The starting design was an antibody Fv, and its target was a polymerase nucleotidyl transferase domain-containing protein from Desulfovibrionaceae. All structures and binding outcomes here were computed, not measured.

Target sequence: MTATTQTKHPPAGLEALATQIRPVLERYGVVSASVFGSLARGEERPESDVDLLVEFDANATLLTLAGLEAELCRELGREVDVVTPRGLKKMIRPQVMAEQVRIYG

Starting design: VH: EVKLDETGGGLVQPGRPMKLSCVASGFTFSDTDMNWVRQSPEKGLEWVAQIESKPNGGETYYSDSVKGRFTISRDDSKSSVYLQMNNLRAEDMGIYYCTSHKSRRYYWGQGTLVTVSA VL: DVVMTQTPLSLPVSLGDQASISCRSSQSLLLDNGNRFLHWYLQKPGQSPKLLIYKILLRLSGVPDRFSGSGSGTDFTLKISRVEAEDLGVYFCSQYSPDSWTFGGGTKLEIK

Binder residues are marked HC (heavy chain) or LC (light chain), numbered sequentially along each chain; unmarked residues belong to the target. The LC loops lay against a helix running from Leu62 past Glu69. The third HC loop reached Asp49 and Glu79, while HC Asp33 and HC Glu52 paired with Lys89. Each mutant was built on and compared with the best design so far, the reference.

The first mutant changed HC glutamate 52 to aspartate. The glutamate had packed against Lys89 and formed a salt bridge with it. The modelled interaction got stronger, and this became the reference. Aspartate kept both contacts, so the shorter side chain may simply have placed its charge better.

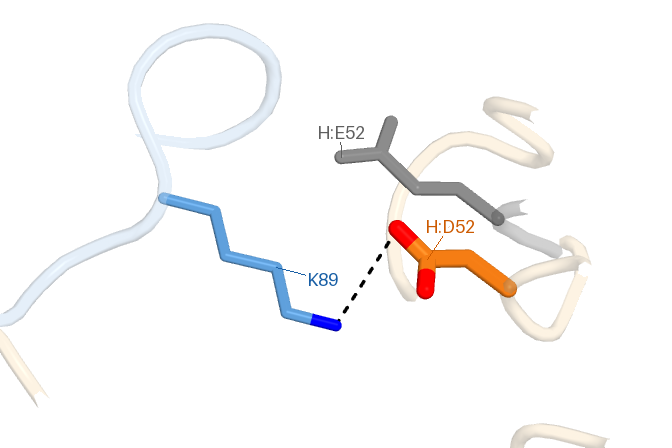
HC glutamate 52 to aspartate beside Lys89, with the old side chain gray, the new one orange and the target blue. The close-ups each come from a single predicted structure, whose polar contacts are dashed; the discussion ignores those that don't recur across predictions.

Next came LC leucine 58 to isoleucine and LC proline 98 to phenylalanine, at positions touching Ala70 and Lys89 respectively. The pair strengthened the modelled interaction and was kept. Both contacts persisted, and HC Arg104 gained a salt bridge with Glu69. Better packing was plausible, but neither substitution was tested alone.

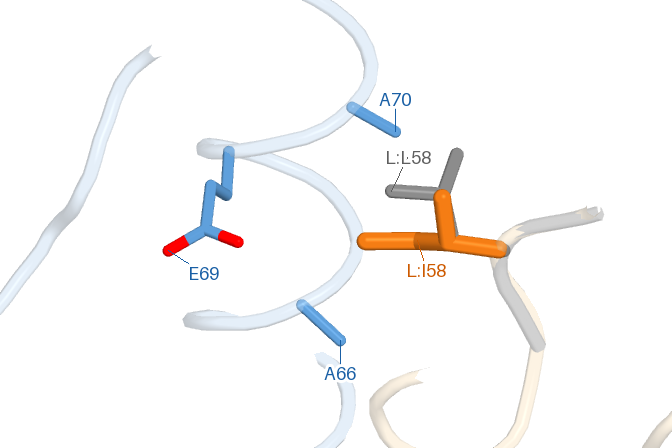
LC leucine 58 to isoleucine, with Ala66, Glu69 and Ala70.

One mutant combined HC arginine 104 to glutamate, HC arginine 105 to serine, LC leucine 30 to isoleucine and LC leucine 31 to phenylalanine. The arginines had paired with Glu69, Glu79 and Asp49; LC Leu30 had grazed Leu62, and LC Leu31 had nestled among Ala60, Thr61, Leu62, Leu65 and Thr84. The modelled interaction got much weaker. No reliable placement emerged, though replacing positive charge with negative beside an acidic surface was a likely liability.

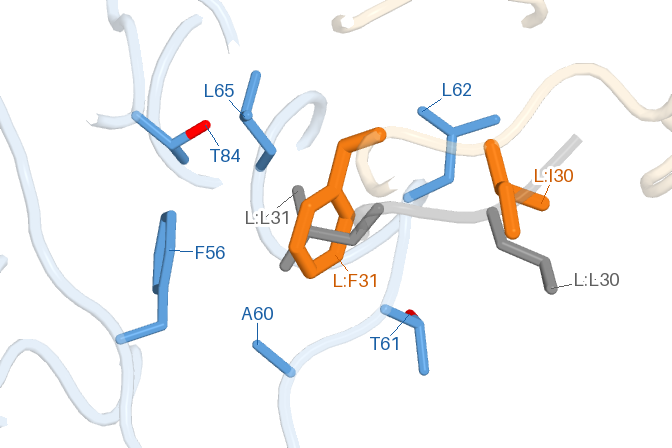
LC leucine 31 to phenylalanine and LC leucine 30 to isoleucine, near Leu62 and Leu65.

HC arginine 105 to valine was tried with LC phenylalanine 37 to isoleucine and LC phenylalanine 98 to tyrosine. The old residues had met Asp49, the Leu62 and Leu65 pair, and Lys89, in that order. A much weaker modelled interaction resulted. Tyrosine stayed on Lys89, but valine and isoleucine made no lasting contact, and HC Ser103 lost a hydrogen bond to Asp81. Those losses probably added up.

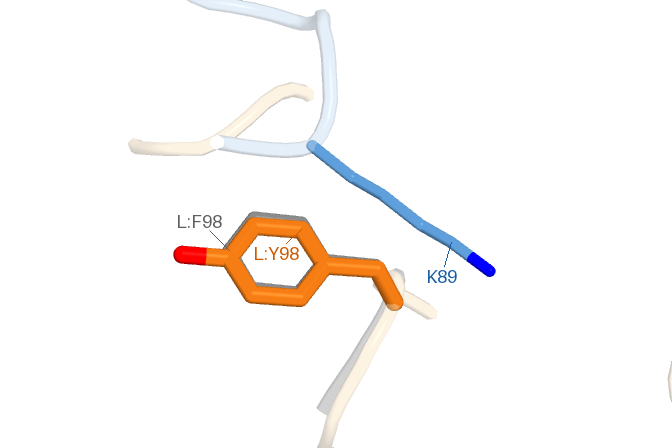
LC phenylalanine 98 to tyrosine, beside Lys89.

Changing HC aspartate 52 to glutamate restored the original partner for Lys89. The modelled interaction weakened. Packing and salt bridge both survived, again suggesting that length mattered as well as charge.

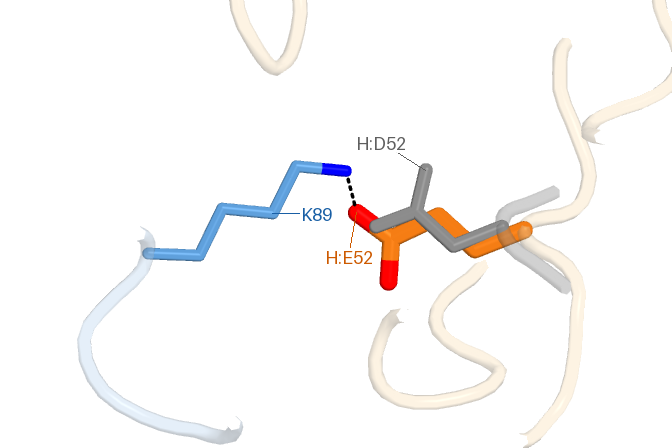
HC aspartate 52 to glutamate, beside Lys89.

Another mutant took HC aspartate 33 to tyrosine and LC phenylalanine 37 to tryptophan, replacing a salt-bridge partner of Lys89 and a ring on Leu62 and Leu65. The modelled interaction was weaker. Tryptophan additionally reached Ala66, but tyrosine only brushed Lys89, and LC Asn35 lost its hydrogen bond to Thr84. The extra packing apparently could not offset the polar losses.

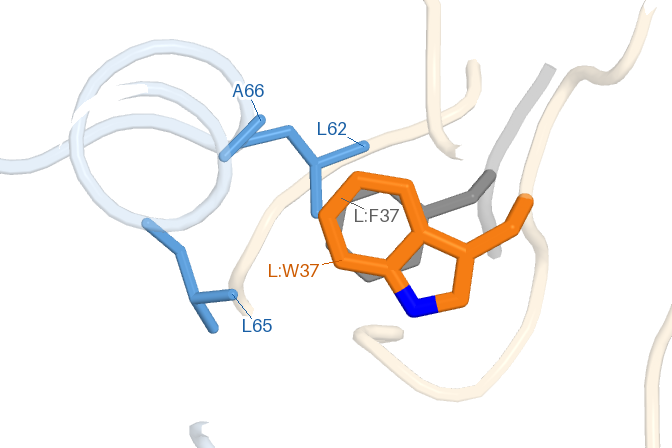
LC phenylalanine 37 to tryptophan, with Leu62, Leu65 and Ala66.

HC aspartate 52 to threonine came with LC leucine 29 to isoleucine, LC glycine 34 to glutamate and LC phenylalanine 98 to tryptophan. HC Asp52 and LC Phe98 had held Lys89, while LC Leu29 and LC Gly34 had skimmed Leu62 and Arg86 respectively. Together they weakened the modelled interaction. Isoleucine packed on Leu62 and tryptophan spread across Gly87, Leu88 and Lys89, but glutamate found no partner. Lys89 lost its salt bridges to both HC positions 33 and 52, the likeliest cost.

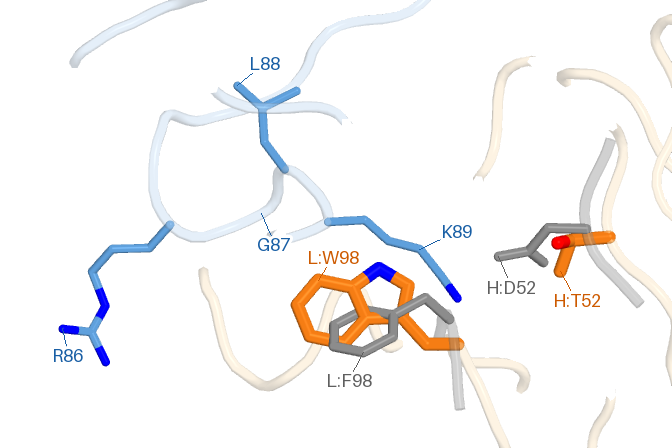
LC phenylalanine 98 to tryptophan and HC aspartate 52 to threonine, with Arg86 through Lys89.

LC leucine 30 to methionine was paired with LC lysine 55 to glycine. The leucine had grazed Leu62; the lysine had lain against Glu69 and formed a salt bridge with it. The modelled interaction became much weaker. Methionine remained peripheral, glycine scarcely reached Ala66, and LC Leu57 came off Ala66. Losing the lysine probably mattered most.

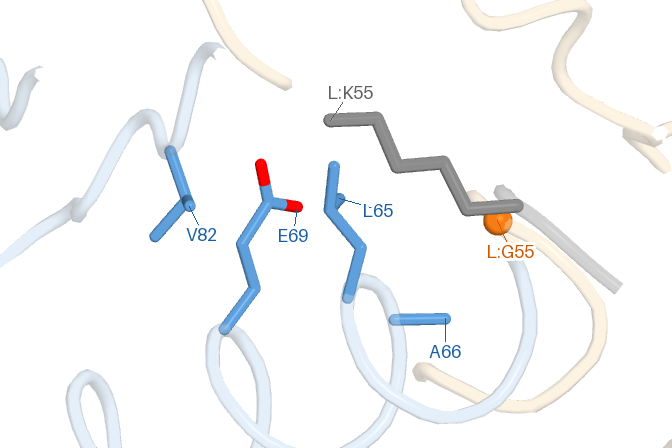
LC lysine 55 to glycine, with Leu65, Ala66 and Glu69.

HC arginine 105 to tryptophan, on its own, replaced a side chain paired with Asp49. The modelled interaction got weaker. The ring merely brushed Glu79, and although the LC gained packing on Leu63 and Ala66, bulk seemed a poor substitute for charge.

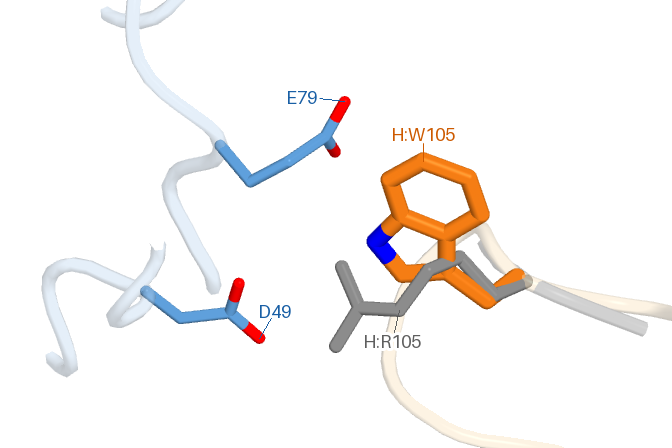
HC arginine 105 to tryptophan, with Asp49 and Glu79.

LC lysine 55 to arginine kept a positive charge opposite Glu69. The result was a weaker modelled interaction. Arginine retained the salt bridge and packed on Ala66, and HC Lys102 gained a bridge to Asp81, but HC Arg104 lost its bridge to Glu69 and its packing on Glu79. The larger group may have displaced that neighbor.

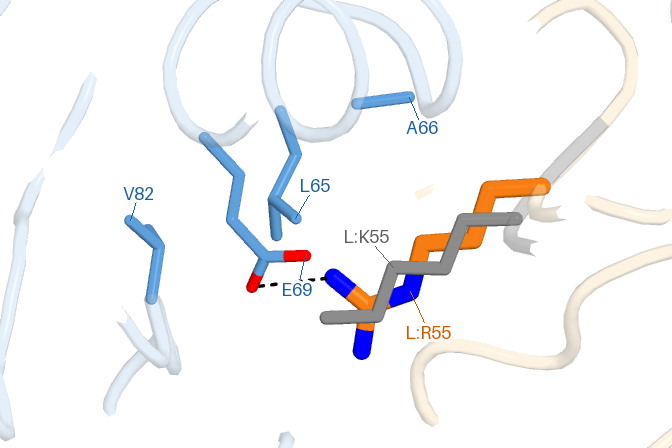
LC lysine 55 to arginine, with Leu65, Ala66 and Glu69.

HC serine 103 to lysine arrived with LC asparagine 33 to aspartate and LC asparagine 35 to glycine. The serine had hydrogen-bonded to Asp49 and Asp81. LC Asn33 had no stable contact, while LC Asn35 had bonded to Thr84 and rested on Gly87. The modelled interaction grew stronger, giving a new reference. Lysine bridged Asp49 and Asp51 and packed on Asp81, while the two new LC residues touched little or nothing. HC Arg105 also paired with Glu79, and LC Lys55 with Asp81. Better charge matching was the likely reason, though the lysine was never isolated.

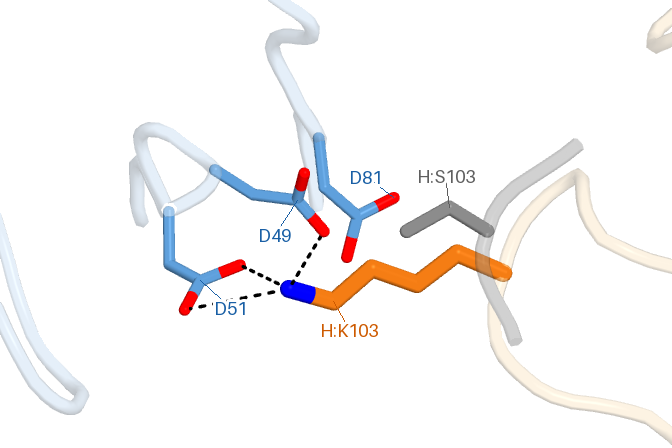
HC serine 103 to lysine, with Asp49, Asp51 and Asp81.

LC phenylalanine 37 to isoleucine was then combined with LC tyrosine 96 to histidine. The phenylalanine had covered Leu62 and Leu65; the tyrosine had no regular contact. The modelled interaction strengthened, and both were carried forward. Isoleucine only grazed Leu62, histidine stayed clear of the target, and LC Ser72 gained packing on Leu63. These contacts did not readily explain the gain.

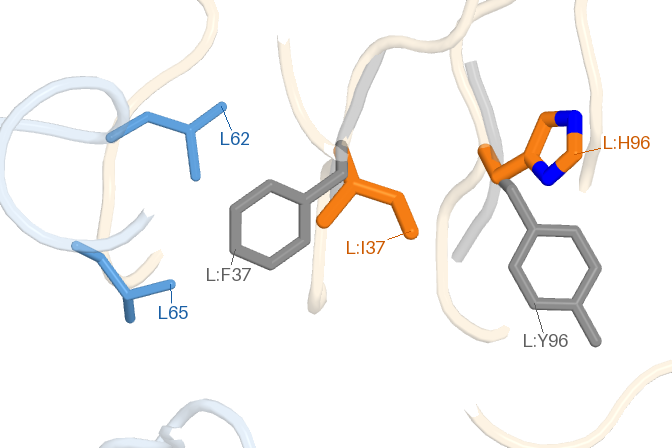
LC phenylalanine 37 to isoleucine and LC tyrosine 96 to histidine, with Leu62 and Leu65.

The next mutant carried HC serine 53 to aspartate, HC glycine 58 to tyrosine, LC isoleucine 37 to phenylalanine and LC leucine 60 to isoleucine. Of the old residues, only LC Ile37 had touched the target, lightly, at Leu62. A stronger modelled interaction made this the reference. The ring covered Leu62 and Leu65 again, while the others stayed out of contact and some LC contacts elsewhere lapsed. Restored packing may have helped, but indirect effects of the other substitutions could not be excluded.

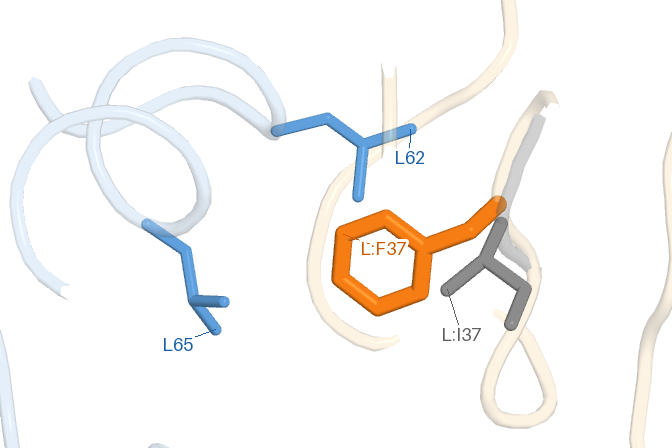
LC isoleucine 37 to phenylalanine, with Leu62 and Leu65.

LC leucine 30 to glutamate put a charge at a position that skimmed Leu62. The modelled interaction was essentially unchanged, and the reference stood. Glutamate touched Leu62 just as lightly, suggesting a tolerant edge position.

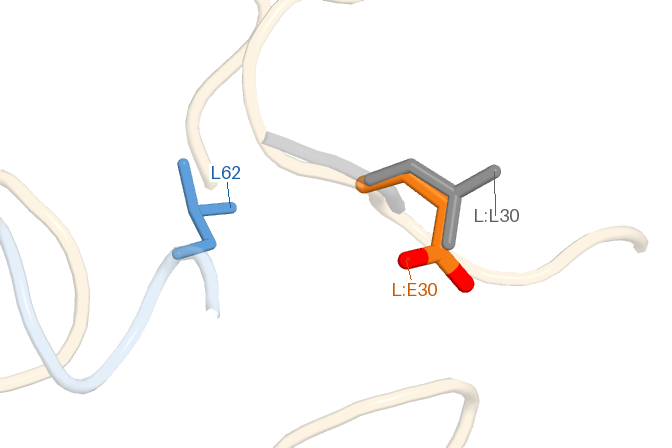
LC leucine 30 to glutamate, beside Leu62.

LC leucine 31 to glutamine went in with LC isoleucine 58 to proline and LC phenylalanine 98 to tryptophan. The leucine had packed on Ala60, Thr61, Leu62 and Leu65, the isoleucine on Glu69 and Ala70, and the phenylalanine on Gly87 through Lys89. The modelled interaction weakened sharply. Tryptophan preserved its position's contacts, but glutamine kept only Leu65 and proline only Ala70, and LC Phe37 left Leu62. A loosened hydrophobic patch was the probable cause.

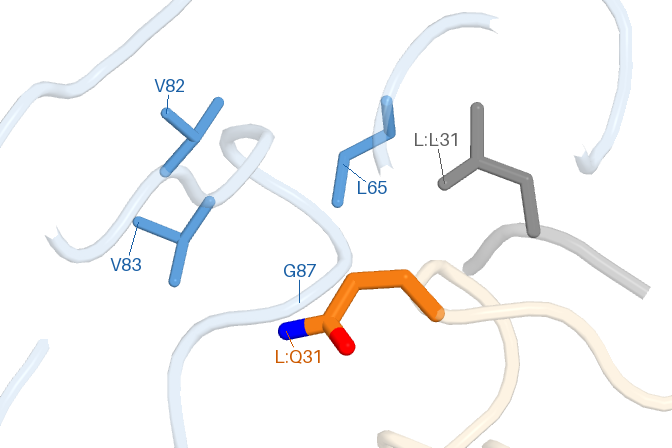
LC leucine 31 to glutamine, with the old binder overlaid on the new pose, near Leu65, Val82, Val83 and Gly87.

HC aspartate 33 to asparagine was combined with LC leucine 31 to glycine and LC tyrosine 54 to alanine. The aspartate had paired with Lys89, the leucine had filled the patch around Leu62, and the framework tyrosine had brushed Glu69 and Asp81. The modelled interaction was far weaker. Asparagine hardly met Lys89, glycine and alanine made no lasting contact, and HC Arg105 lost Glu79. Giving up salt bridges and hydrophobic packing together probably explained the drop.

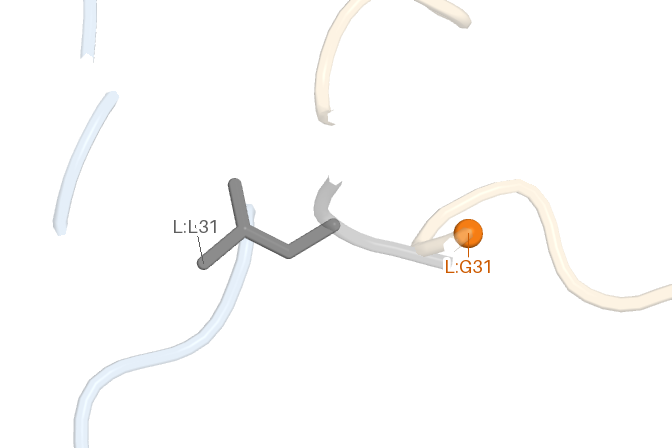
LC leucine 31 to glycine, with the old binder overlaid on the new pose and no target residue near enough to draw.

The best design overall was the mutant that restored LC Phe37. Its modelled interaction was far stronger than the starting design's, and its interface was predicted with confidence. It differed from the start by HC Asp52, Asp53, Tyr58 and Lys103, and LC Asp33, Gly35, Ile58, Ile60, His96 and Phe98.

Final design: VH: EVKLDETGGGLVQPGRPMKLSCVASGFTFSDTDMNWVRQSPEKGLEWVAQIDDKPNGYETYYSDSVKGRFTISRDDSKSSVYLQMNNLRAEDMGIYYCTSHKKRRYYWGQGTLVTVSA VL: DVVMTQTPLSLPVSLGDQASISCRSSQSLLLDDGGRFLHWYLQKPGQSPKLLIYKILIRISGVPDRFSGSGSGTDFTLKISRVEAEDLGVYFCSQHSFDSWTFGGGTKLEIK

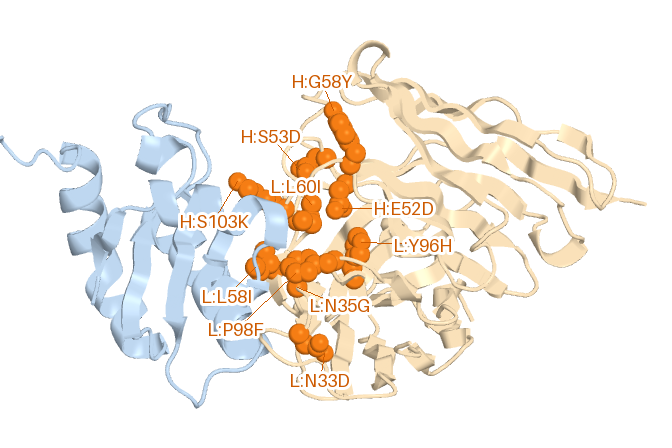
The final complex, with the target pale blue, the binder pale orange and side chains that differ from the start as orange spheres.

For this target, the predictions favored positive side chains facing Asp49, Asp51, Glu69, Glu79 and Asp81: HC Lys103, HC Arg104, HC Arg105 and LC Lys55, where even arginine did less well. Around Lys89 they favored short acids at HC 33 and 52, with LC Phe98 alongside. Along the helix they favored hydrophobic packing from LC Leu31 and LC residues 56 to 58. Phenylalanine at LC 37 fitted there too, although isoleucine appeared in one improved mutant, and LC 30 tolerated a charge.

The predictions argued against removing those paired charges, making LC 31 polar or tiny, and trading salt bridges for larger rings. Because many substitutions came in groups, the firmest predicted preferences were those tested alone: aspartate over glutamate at HC 52, arginine over tryptophan at HC 105, and lysine over arginine at LC 55.